Mutating a minibinder against bacterial TsaE

The target was TsaE, a bacterial protein involved in making the tRNA modification threonylcarbamoyladenosine. The site spanned strands, neighboring loops and a helical stretch, mixing many acidic side chains with nonpolar ones. All complexes were modeled, and every outcome is a prediction drawn from them rather than a measurement.

Target sequence: MPPMVTPAPNGSVEEYISRSEEDTLRIARSFAQSLKPGDIIALYGDLGAGKTEFVRGICQYFHVEELVSSPTFTIINQYVGTFPDGEEVVLYHVDLYRIKSPKELHDIGFAECVMTPDAIKMVEWSEHADQLLSLPHYAIFIDFAPDAETARIIRITHVKPEKVH

Starting binder, 68 residues: GSLEILSAVLVEENGRLYLVVRFEVNGKVYVQRIRVAQSPKYREQRFKHSTRDEDDRLIHFTIDVVLR

Predicted starting complex, target first:
Amino acid sequence: MPPMVTPAPNGSVEEYISRSEEDTLRIARSFAQSLKPGDIIALYGDLGAGKTEFVRGICQYFHVEELVSSPTFTIINQYVGTFPDGEEVVLYHVDLYRIKSPKELHDIGFAECVMTPDAIKMVEWSEHADQLLSLPHYAIFIDFAPDAETARIIRITHVKPEKVH
Amino acid sequence: GSLEILSAVLVEENGRLYLVVRFEVNGKVYVQRIRVAQSPKYREQRFKHSTRDEDDRLIHFTIDVVLR
Repeated sequence: MPPMVTPAPNGSVEEYISRSEEDTLRIARSFAQSLKPGDIIALYGDLGAGKTEFVRGICQYFHVEELVSSPTFTIINQYVGTFPDGEEVVLYHVDLYRIKSPKELHDIGFAECVMTPDAIKMVEWSEHADQLLSLPHYAIFIDFAPDAETARIIRITHVKPEKVH
Repeated sequence: GSLEILSAVLVEENGRLYLVVRFEVNGKVYVQRIRVAQSPKYREQRFKHSTRDEDDRLIHFTIDVVLR
């Protein structure tokens, strides 16, 4: 397993309460309005917290027609979506749950993928990818809320690593 | 495990372009269908796909496509 790491927040954190899968989709669609080509979205949270639903919401905003799921042990997929003005955008959906080692992360070309300048990259299980800590990205934390089985706390922050040194 | 790409063909369906990749791993044939961006901005595209097969072997390939 690659080392597990998470970013420290270094700006304002926006917090949302989601009470259903539809709420998560709606929050993600609203968030996606902020995205530009090249942006990186790092998703953090335990199994079943809602990371894939958040990705689906982003994909809905960009009119991606493919079902965003893991029908086979998929690690990197490419989709094509559109901005509201009709301009195409390429999206990478990366799910690091099944990556077993730093060597495997290297072998799939993860660093090249996240550095792709014209694509939006959505990375599930970002705890497994310390390369993201040095890059500007959005960090999405999805946690179970204590008051209901379907409730989640979604925290969103824009991480801007210090570039001095 | 060896990986062999058998074909990579551009297919248009309902106005949308797809790269259909047929590949073989240890005698089993797999098909992957990847959406291709069609705007001039993406005339040169590098397709990356990574997955695991039924035997939990890492499969990764990169295909470079240049649209005219």

Each step mutated the binder and was compared with the parent, the best design up to that point.

Step 1. Phe47Leu and Lys48Tyr changed the fourth strand, where Phe47 had rested against target Gln78 and Lys48 had formed a salt bridge with target Glu112. The result was a predicted gain, and this design became the parent. Leu47 only grazed Gln78, while Tyr48 settled against target Ile76, Tyr92 and Cys113. Covering that largely nonpolar patch with a ring probably outweighed the lost salt bridge, though the mutations were not tested separately.

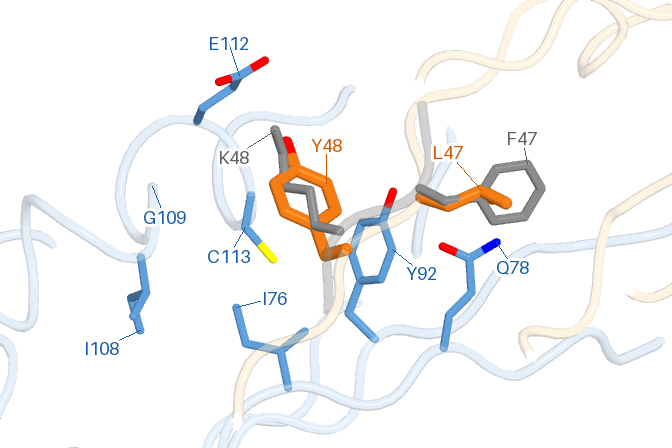
Lys48Tyr and Phe47Leu near target Ile76, Gln78, Tyr92 and Cys113, with old side chains gray, new ones orange and target residues blue. Only one of the repeated predictions is pictured each time, with dashes for its possible hydrogen bonds; some don't hold up in repeat predictions, and the text doesn't count them.

Step 2. Arg16Tyr replaced a salt bridge to target Glu65, and Leu58Tyr replaced a fifth-strand contact with target Glu104 and Ile108. Predicted affinity was far lower. Tyr16 hydrogen-bonded to Glu65, and Tyr58 reached further, to target Ile75, Arg98 and Ile99. The added contacts did not explain the loss, although giving up the charge pair may have contributed.

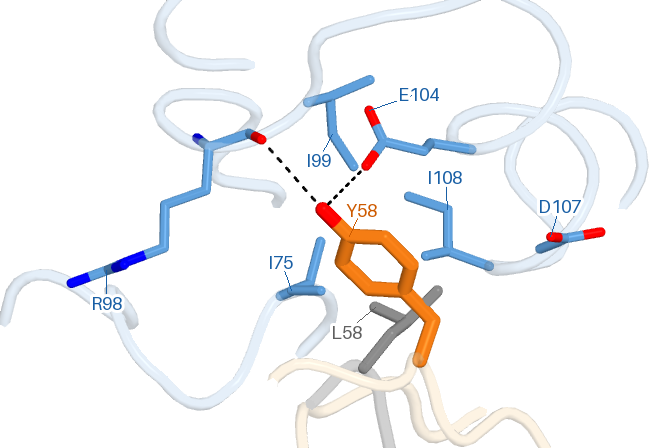
Leu58Tyr among target Ile75, Arg98, Ile99, Glu104 and Ile108.

Step 3. Arg35Met and Tyr42Thr were combined. Third-strand Arg35 had touched target Glu66, Gln78 and Val80. Loop residue Tyr42 had lain across target Glu88, Val89, Val90 and Asp118, hydrogen-bonding to the backbone of Val90 and Asp118. A large predicted loss followed, and the binder could not be placed reliably. Threonine was probably too short to stand in for tyrosine, and methionine removed a positive charge near acidic residues.

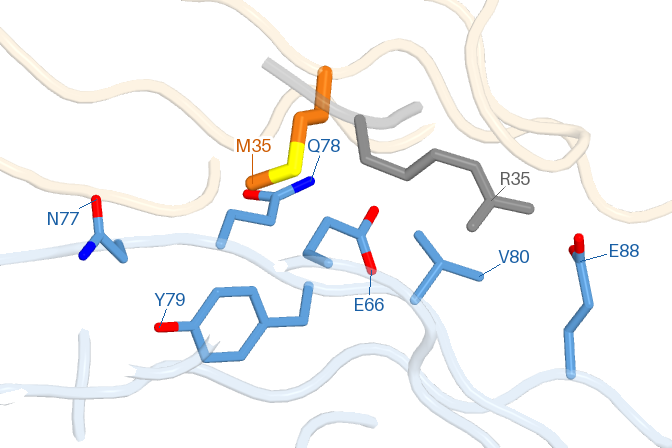
Arg35Met laid onto the parent's pose, near target Glu66, Gln78, Val80 and Glu88.

Step 4. Arg46Glu and Arg52Phe removed fourth-strand arginines that had formed salt bridges with target Glu112 and Glu104, respectively. The variant was far inferior by the score. Glu46 hardly reached the target. Phe52 kept the backbone pairing with target Phe73 and touched Ile75 and Arg98, but binder Asp56 lost its bridge to target Lys100. Shedding these charge pairs and putting an acid near Glu112 probably accounted for the drop.

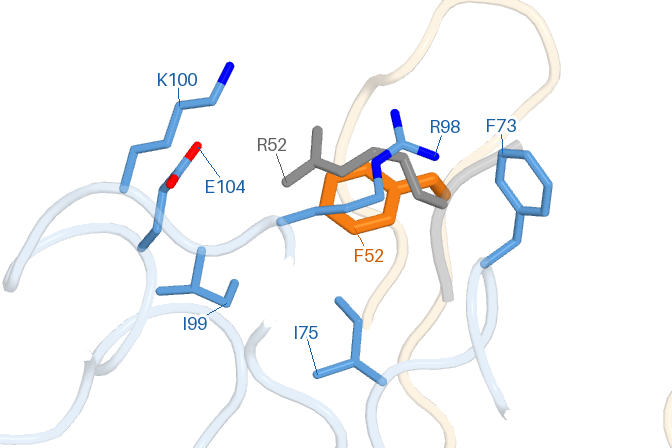
Arg52Phe beside target Phe73, Ile75, Arg98, Lys100 and Glu104.

Step 5. Gln38Glu altered a loop residue whose backbone bonded to target Glu88, and Tyr48Leu replaced the ring against target Ile76, Tyr92 and Cys113. Predicted affinity fell sharply, and modeling gave no dependable arrangement of the complex. Glu38 may have been repelled by Glu88, or leucine may have covered the patch less well than tyrosine.

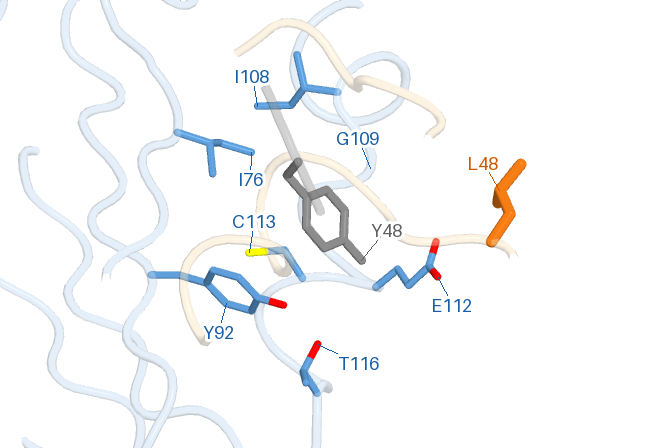
Tyr48Leu laid onto the parent's pose, near target Ile76, Tyr92 and Cys113.

Step 6. Ala37Val and Gln38Lys changed adjacent loop residues that had met target Val80 and the Glu88 region. This was a large predicted loss. Val37 added contacts with target Glu88 and Val90, but Lys38 lost the backbone bond, and binder Ser39 and Tyr42 also gave up contacts with Glu88. Extra bulk at position 37 may have displaced the loop, and a positive charge beside the acid did not rescue it.

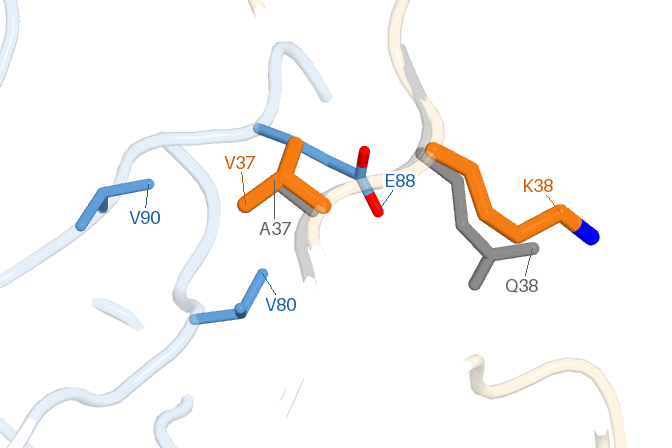
Ala37Val and Gln38Lys beside target Val80, Glu88 and Val90.

Step 7. Ser39Arg and Leu58Val were paired. Ser39 had hydrogen-bonded to target Glu88 through both backbone and side chain, and Leu58 had touched target Glu104 and Ile108. The design was inferior by the score. Arg39 reached the backbone of target Gly86, and Val58 traded Glu104 for Asp107. Binder Tyr42 lost its bonds to target Val90 and Asp118, suggesting that the loop sat less well.

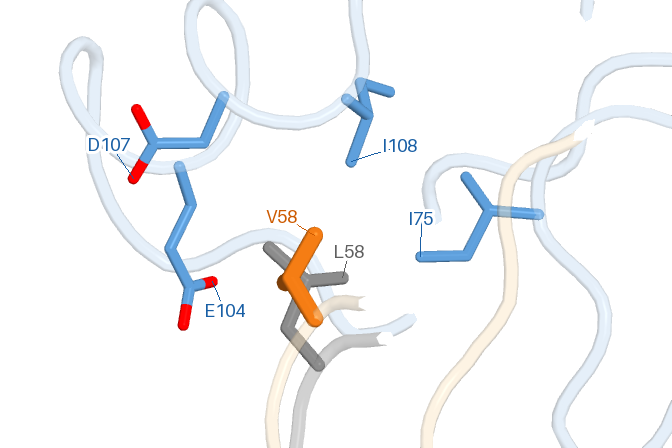
Leu58Val near target Ile75, Glu104, Asp107 and Ile108.

Step 8. Ala37Tyr enlarged the residue against target Val80, and Thr51Asn replaced a fourth-strand hydrogen bond to the backbone of target Phe73. Predicted affinity was lower. Tyr37 reached target Glu66 and Tyr79, while Asn51 merely touched Phe73. Binder Arg35 and Gln38 lost their backbone bonds to the target, so the ring probably gained its contacts at its neighbors' expense.

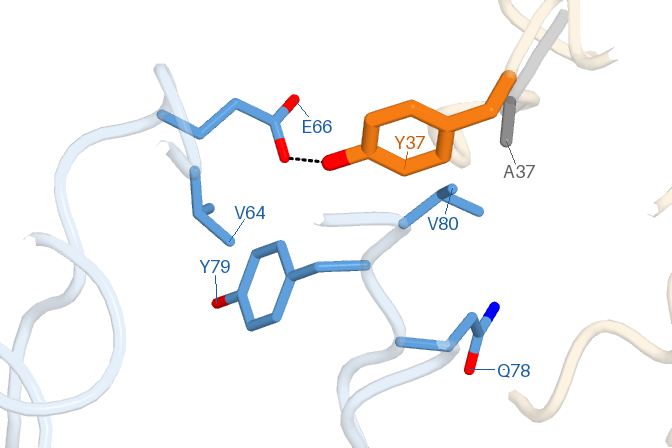
Ala37Tyr near target Glu66, Tyr79 and Val80, with the old binder laid onto the new pose.

Step 9. Tyr42Phe removed the hydroxyl that bonded to the backbone of target Val90 and Asp118. Ser50Phe enlarged a fourth-strand residue whose backbone paired with target Ile75 and Ile76. The pair gave a predicted loss. Both rings touched the target, but those hydrogen bonds vanished, as did the pairing of binder Arg52 with target Phe73. Nonpolar contact apparently could not replace them, and Phe50 may have pushed the strands apart.

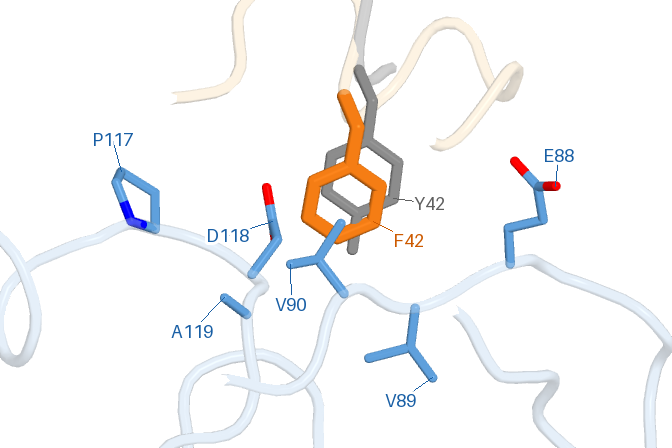
Tyr42Phe against target Val89, Val90, Asp118 and Ala119.

Step 10. Arg46Ser and Asp56Ser replaced the salt-bridge partners of target Glu112 and Lys100, respectively. By the score, the variant was inferior. Ser46 kept the backbone bond to target Tyr92, while Ser56 scarcely met Lys100. With little else changed, the two missing charge pairs were the likely cause, although their shares could not be separated.

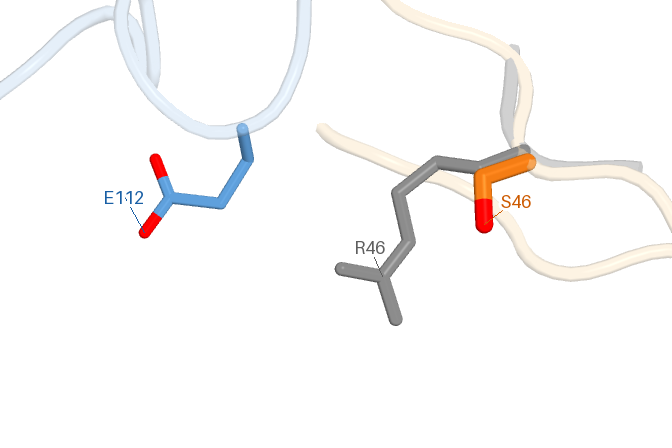
Arg46Ser beside target Glu112.

Step 11. Ala37Ile and Ser39Pro changed the loop's contacts with target Val80 and Glu88. Predicted affinity dropped steeply. Ile37 spread onto target Glu88, Val89 and Val90, but Pro39 made no lasting contact, and binder Arg35 and Gln38 lost backbone bonds. Proline has no amide hydrogen to donate, which, together with crowding at position 37, probably unseated the loop.

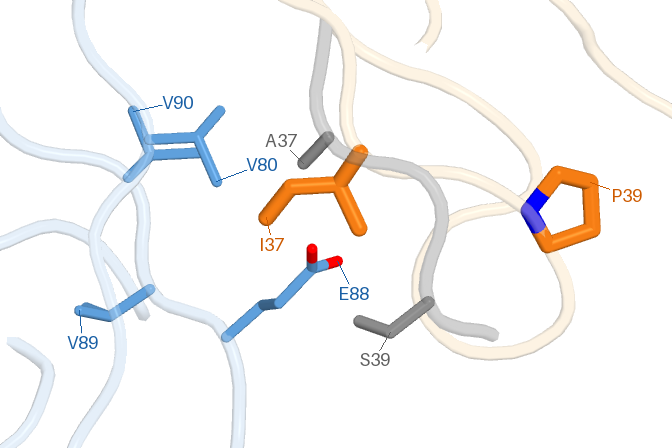
Ala37Ile and Ser39Pro near target Val80, Glu88, Val89 and Val90.

Step 12. Gln38Pro and Thr51Asp replaced residues that had hydrogen-bonded to target Glu88 and Phe73, respectively. The outcome was a large predicted loss. Pro38 touched Glu88 without bonding, and Asp51 only brushed Phe73. Binder Ser50 and Arg52 also lost backbone pairing with target Ile76 and Phe73. Both the loop and the strand seemed to have loosened.

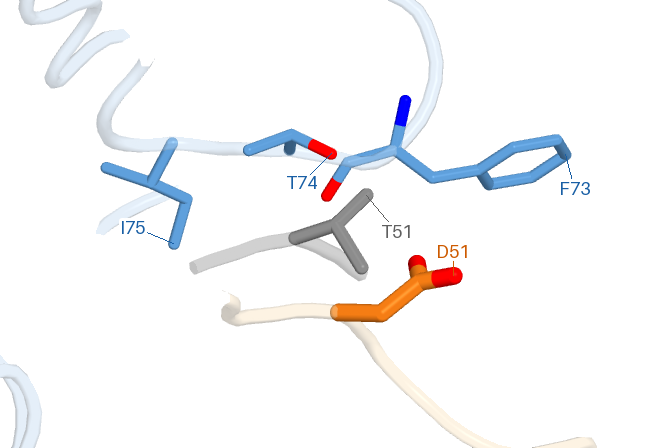
Thr51Asp beside target Phe73, Thr74 and Ile75.

Step 13. Ser39Gln lengthened the residue bonded to target Glu88, and Asp56Lys reversed the fifth-strand charge paired with target Lys100. The variant proved inferior by the score. Gln39 made new bonds to the backbone of target Gly86 and Glu88, whereas Lys56 had little contact with Lys100. Exchanging a salt bridge for like charges was a plausible cause, though the glutamine could also have contributed.

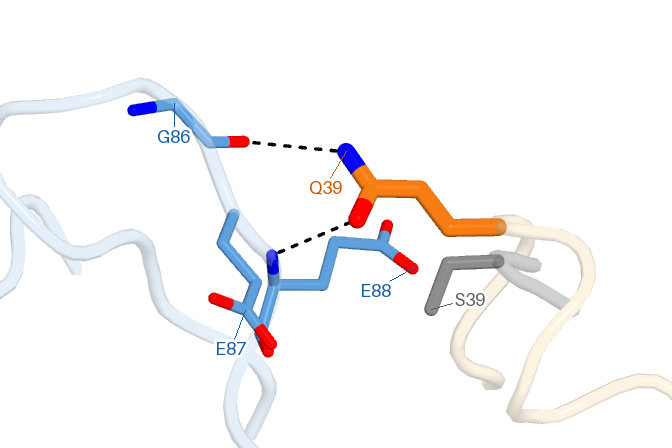
Ser39Gln near target Gly86, Glu87 and Glu88.

Step 14. Lys41Arg changed a loop residue that formed a salt bridge with target Glu87, and Leu47Phe restored the ring where leucine had grazed target Gln78. Predicted affinity was higher, and both mutations were carried into the new parent. Arg41 kept the bridge and also touched target Asp118, while Phe47 rested against Gln78. Binder Arg35 gained a bridge to target Glu88, and binder Tyr48 bonded to the backbone of target Cys113. Together these apparently outweighed a few lost contacts, including the side-chain bond of binder Ser39.

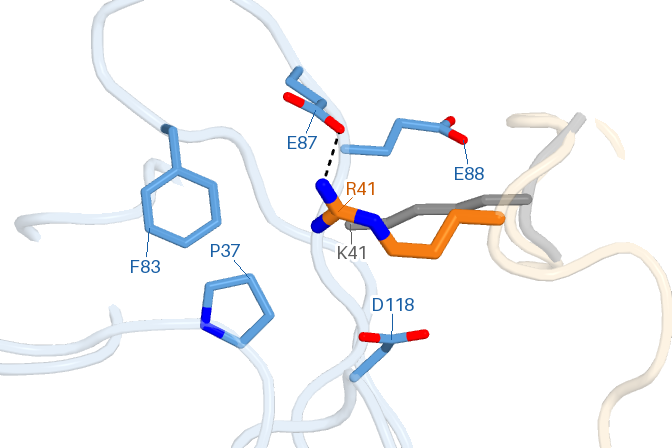
Lys41Arg near target Glu87, Glu88 and Asp118.

Step 15. Ser39Asn and Ser50Leu replaced two serines, the first bonded to target Glu88 and the second to target Thr74 and Ile75. A predicted loss resulted. Asn39 added a hydrogen bond to target Glu87. Leu50 touched target Ile75, Ile76 and Ile108 but lost the serine's bonds. As with phenylalanine, a bulky nonpolar side chain seemed ill suited to this close approach of strands.

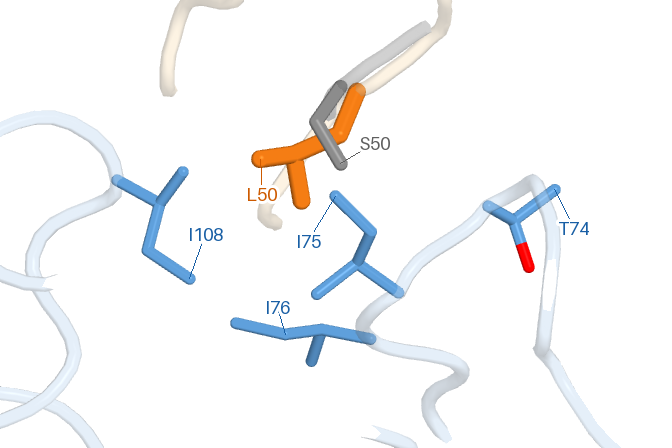
Ser50Leu against target Thr74, Ile75, Ile76 and Ile108.

Step 16. Ile34Thr altered a third-strand residue in faint contact with target Gln78, and Glu44Arg altered a fourth-strand residue with no steady partner. Predicted affinity was essentially unchanged, and the parent was kept. Thr34 leaned on Gln78, while Arg44 stayed free. Added positive charge apparently did little without an acid to pair with.

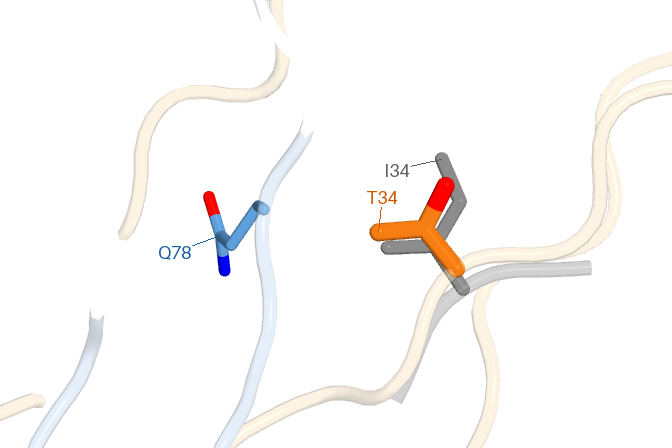
Ile34Thr beside target Gln78.

Step 17. Glu4Arg changed a first-strand residue that had no stable target contact, and Arg16Lys changed the second-strand partner of target Glu65. The variant was level with the parent by the score and was not adopted. Arg4 found no partner, and Lys16 only skimmed Glu65, suggesting that this salt bridge contributed little.

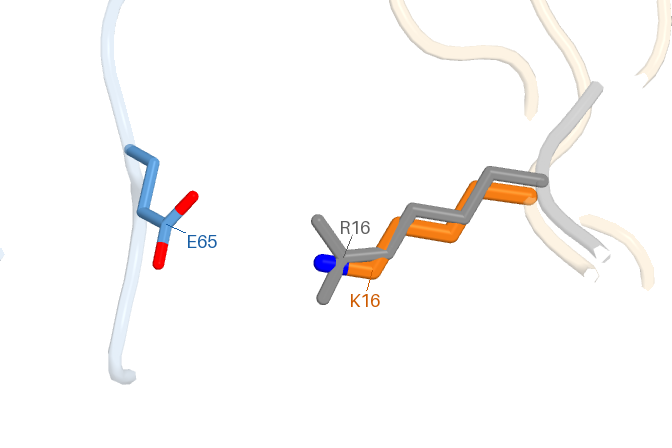
Arg16Lys near target Glu65.

Step 18. Arg35Asn replaced the residue bridging to target Glu88, and Tyr48Phe removed the hydroxyl bonded to the backbone of target Cys113. Predicted affinity was lower. Asn35 still touched target Val80, and Phe48 still covered target Ile76, Tyr92 and Cys113, but both polar links were gone. Either could have mattered.

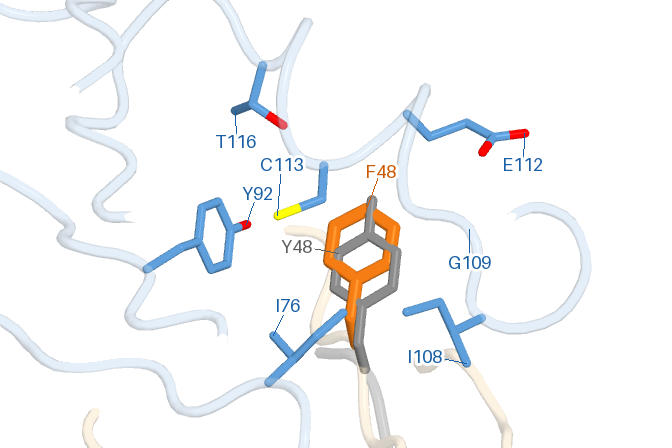
Tyr48Phe among target Ile76, Tyr92, Glu112 and Cys113.

Step 19. Arg16Lys, opposite target Glu65, was paired with Gln32Val, which replaced a third-strand hydrogen bond to target Thr74. There was no clear predicted change, so the parent stayed. Lys16 held the salt bridge this time, and Val32 made no lasting contact. The bond to Thr74 therefore appeared dispensable.

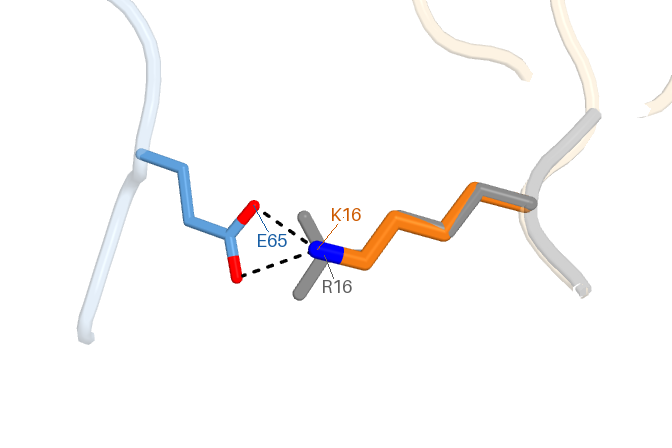
Arg16Lys beside target Glu65.

The best design came from step 14. It was far superior to the start by the score, and its interface was modeled with confidence. With Phe47 restored, it differed only by Lys41Arg and Lys48Tyr.

Final binder: GSLEILSAVLVEENGRLYLVVRFEVNGKVYVQRIRVAQSPRYREQRFYHSTRDEDDRLIHFTIDVVLR

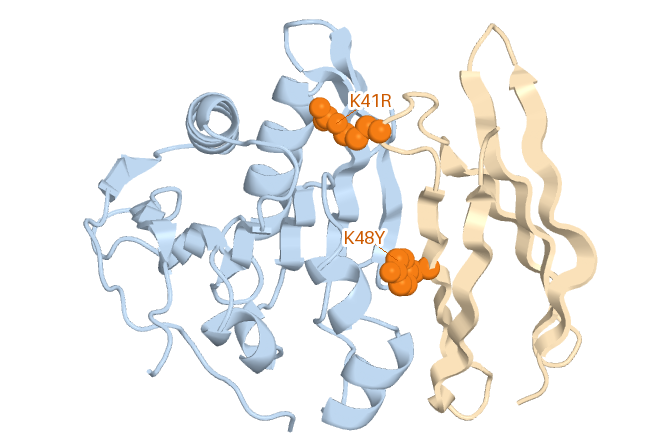
The final complex, with the target pale blue, the binder pale orange and side chains that differ from the start as orange spheres.

The predictions favored a binder anchored by its fourth strand and the preceding loop, although paired mutations left each position's share uncertain. On the strand, they favored Tyr48 over the target's Ile76, Tyr92 and Cys113 patch, Phe47 against target Gln78, and small polar Ser50 and Thr51 along target Phe73 to Ile75. In the loop, they favored a small Ala37, Gln38 and Ser39 with their backbones bonded to target Glu88, and Tyr42 with its hydroxyl reaching the target backbone. Leucine was the preferred size at binder position 58, against target Ile108.

Charge was favored where it had a partner: binder Arg35, Arg41, Arg46 and Arg52 opposite target Glu88, Glu87, Glu112 and Glu104, respectively, and binder Asp56 opposite target Lys100. Binder positions 4, 32, 34 and 44 tolerated the changes tried, and position 16 accepted either arginine or lysine. The predictions argued against bulk at positions 37 and 50, proline at 38 or 39, replacing either anchoring tyrosine, and removing or reversing the charges at 35, 46, 52 and 56. Extra contacts were generally not favored when they came at the cost of backbone hydrogen bonds.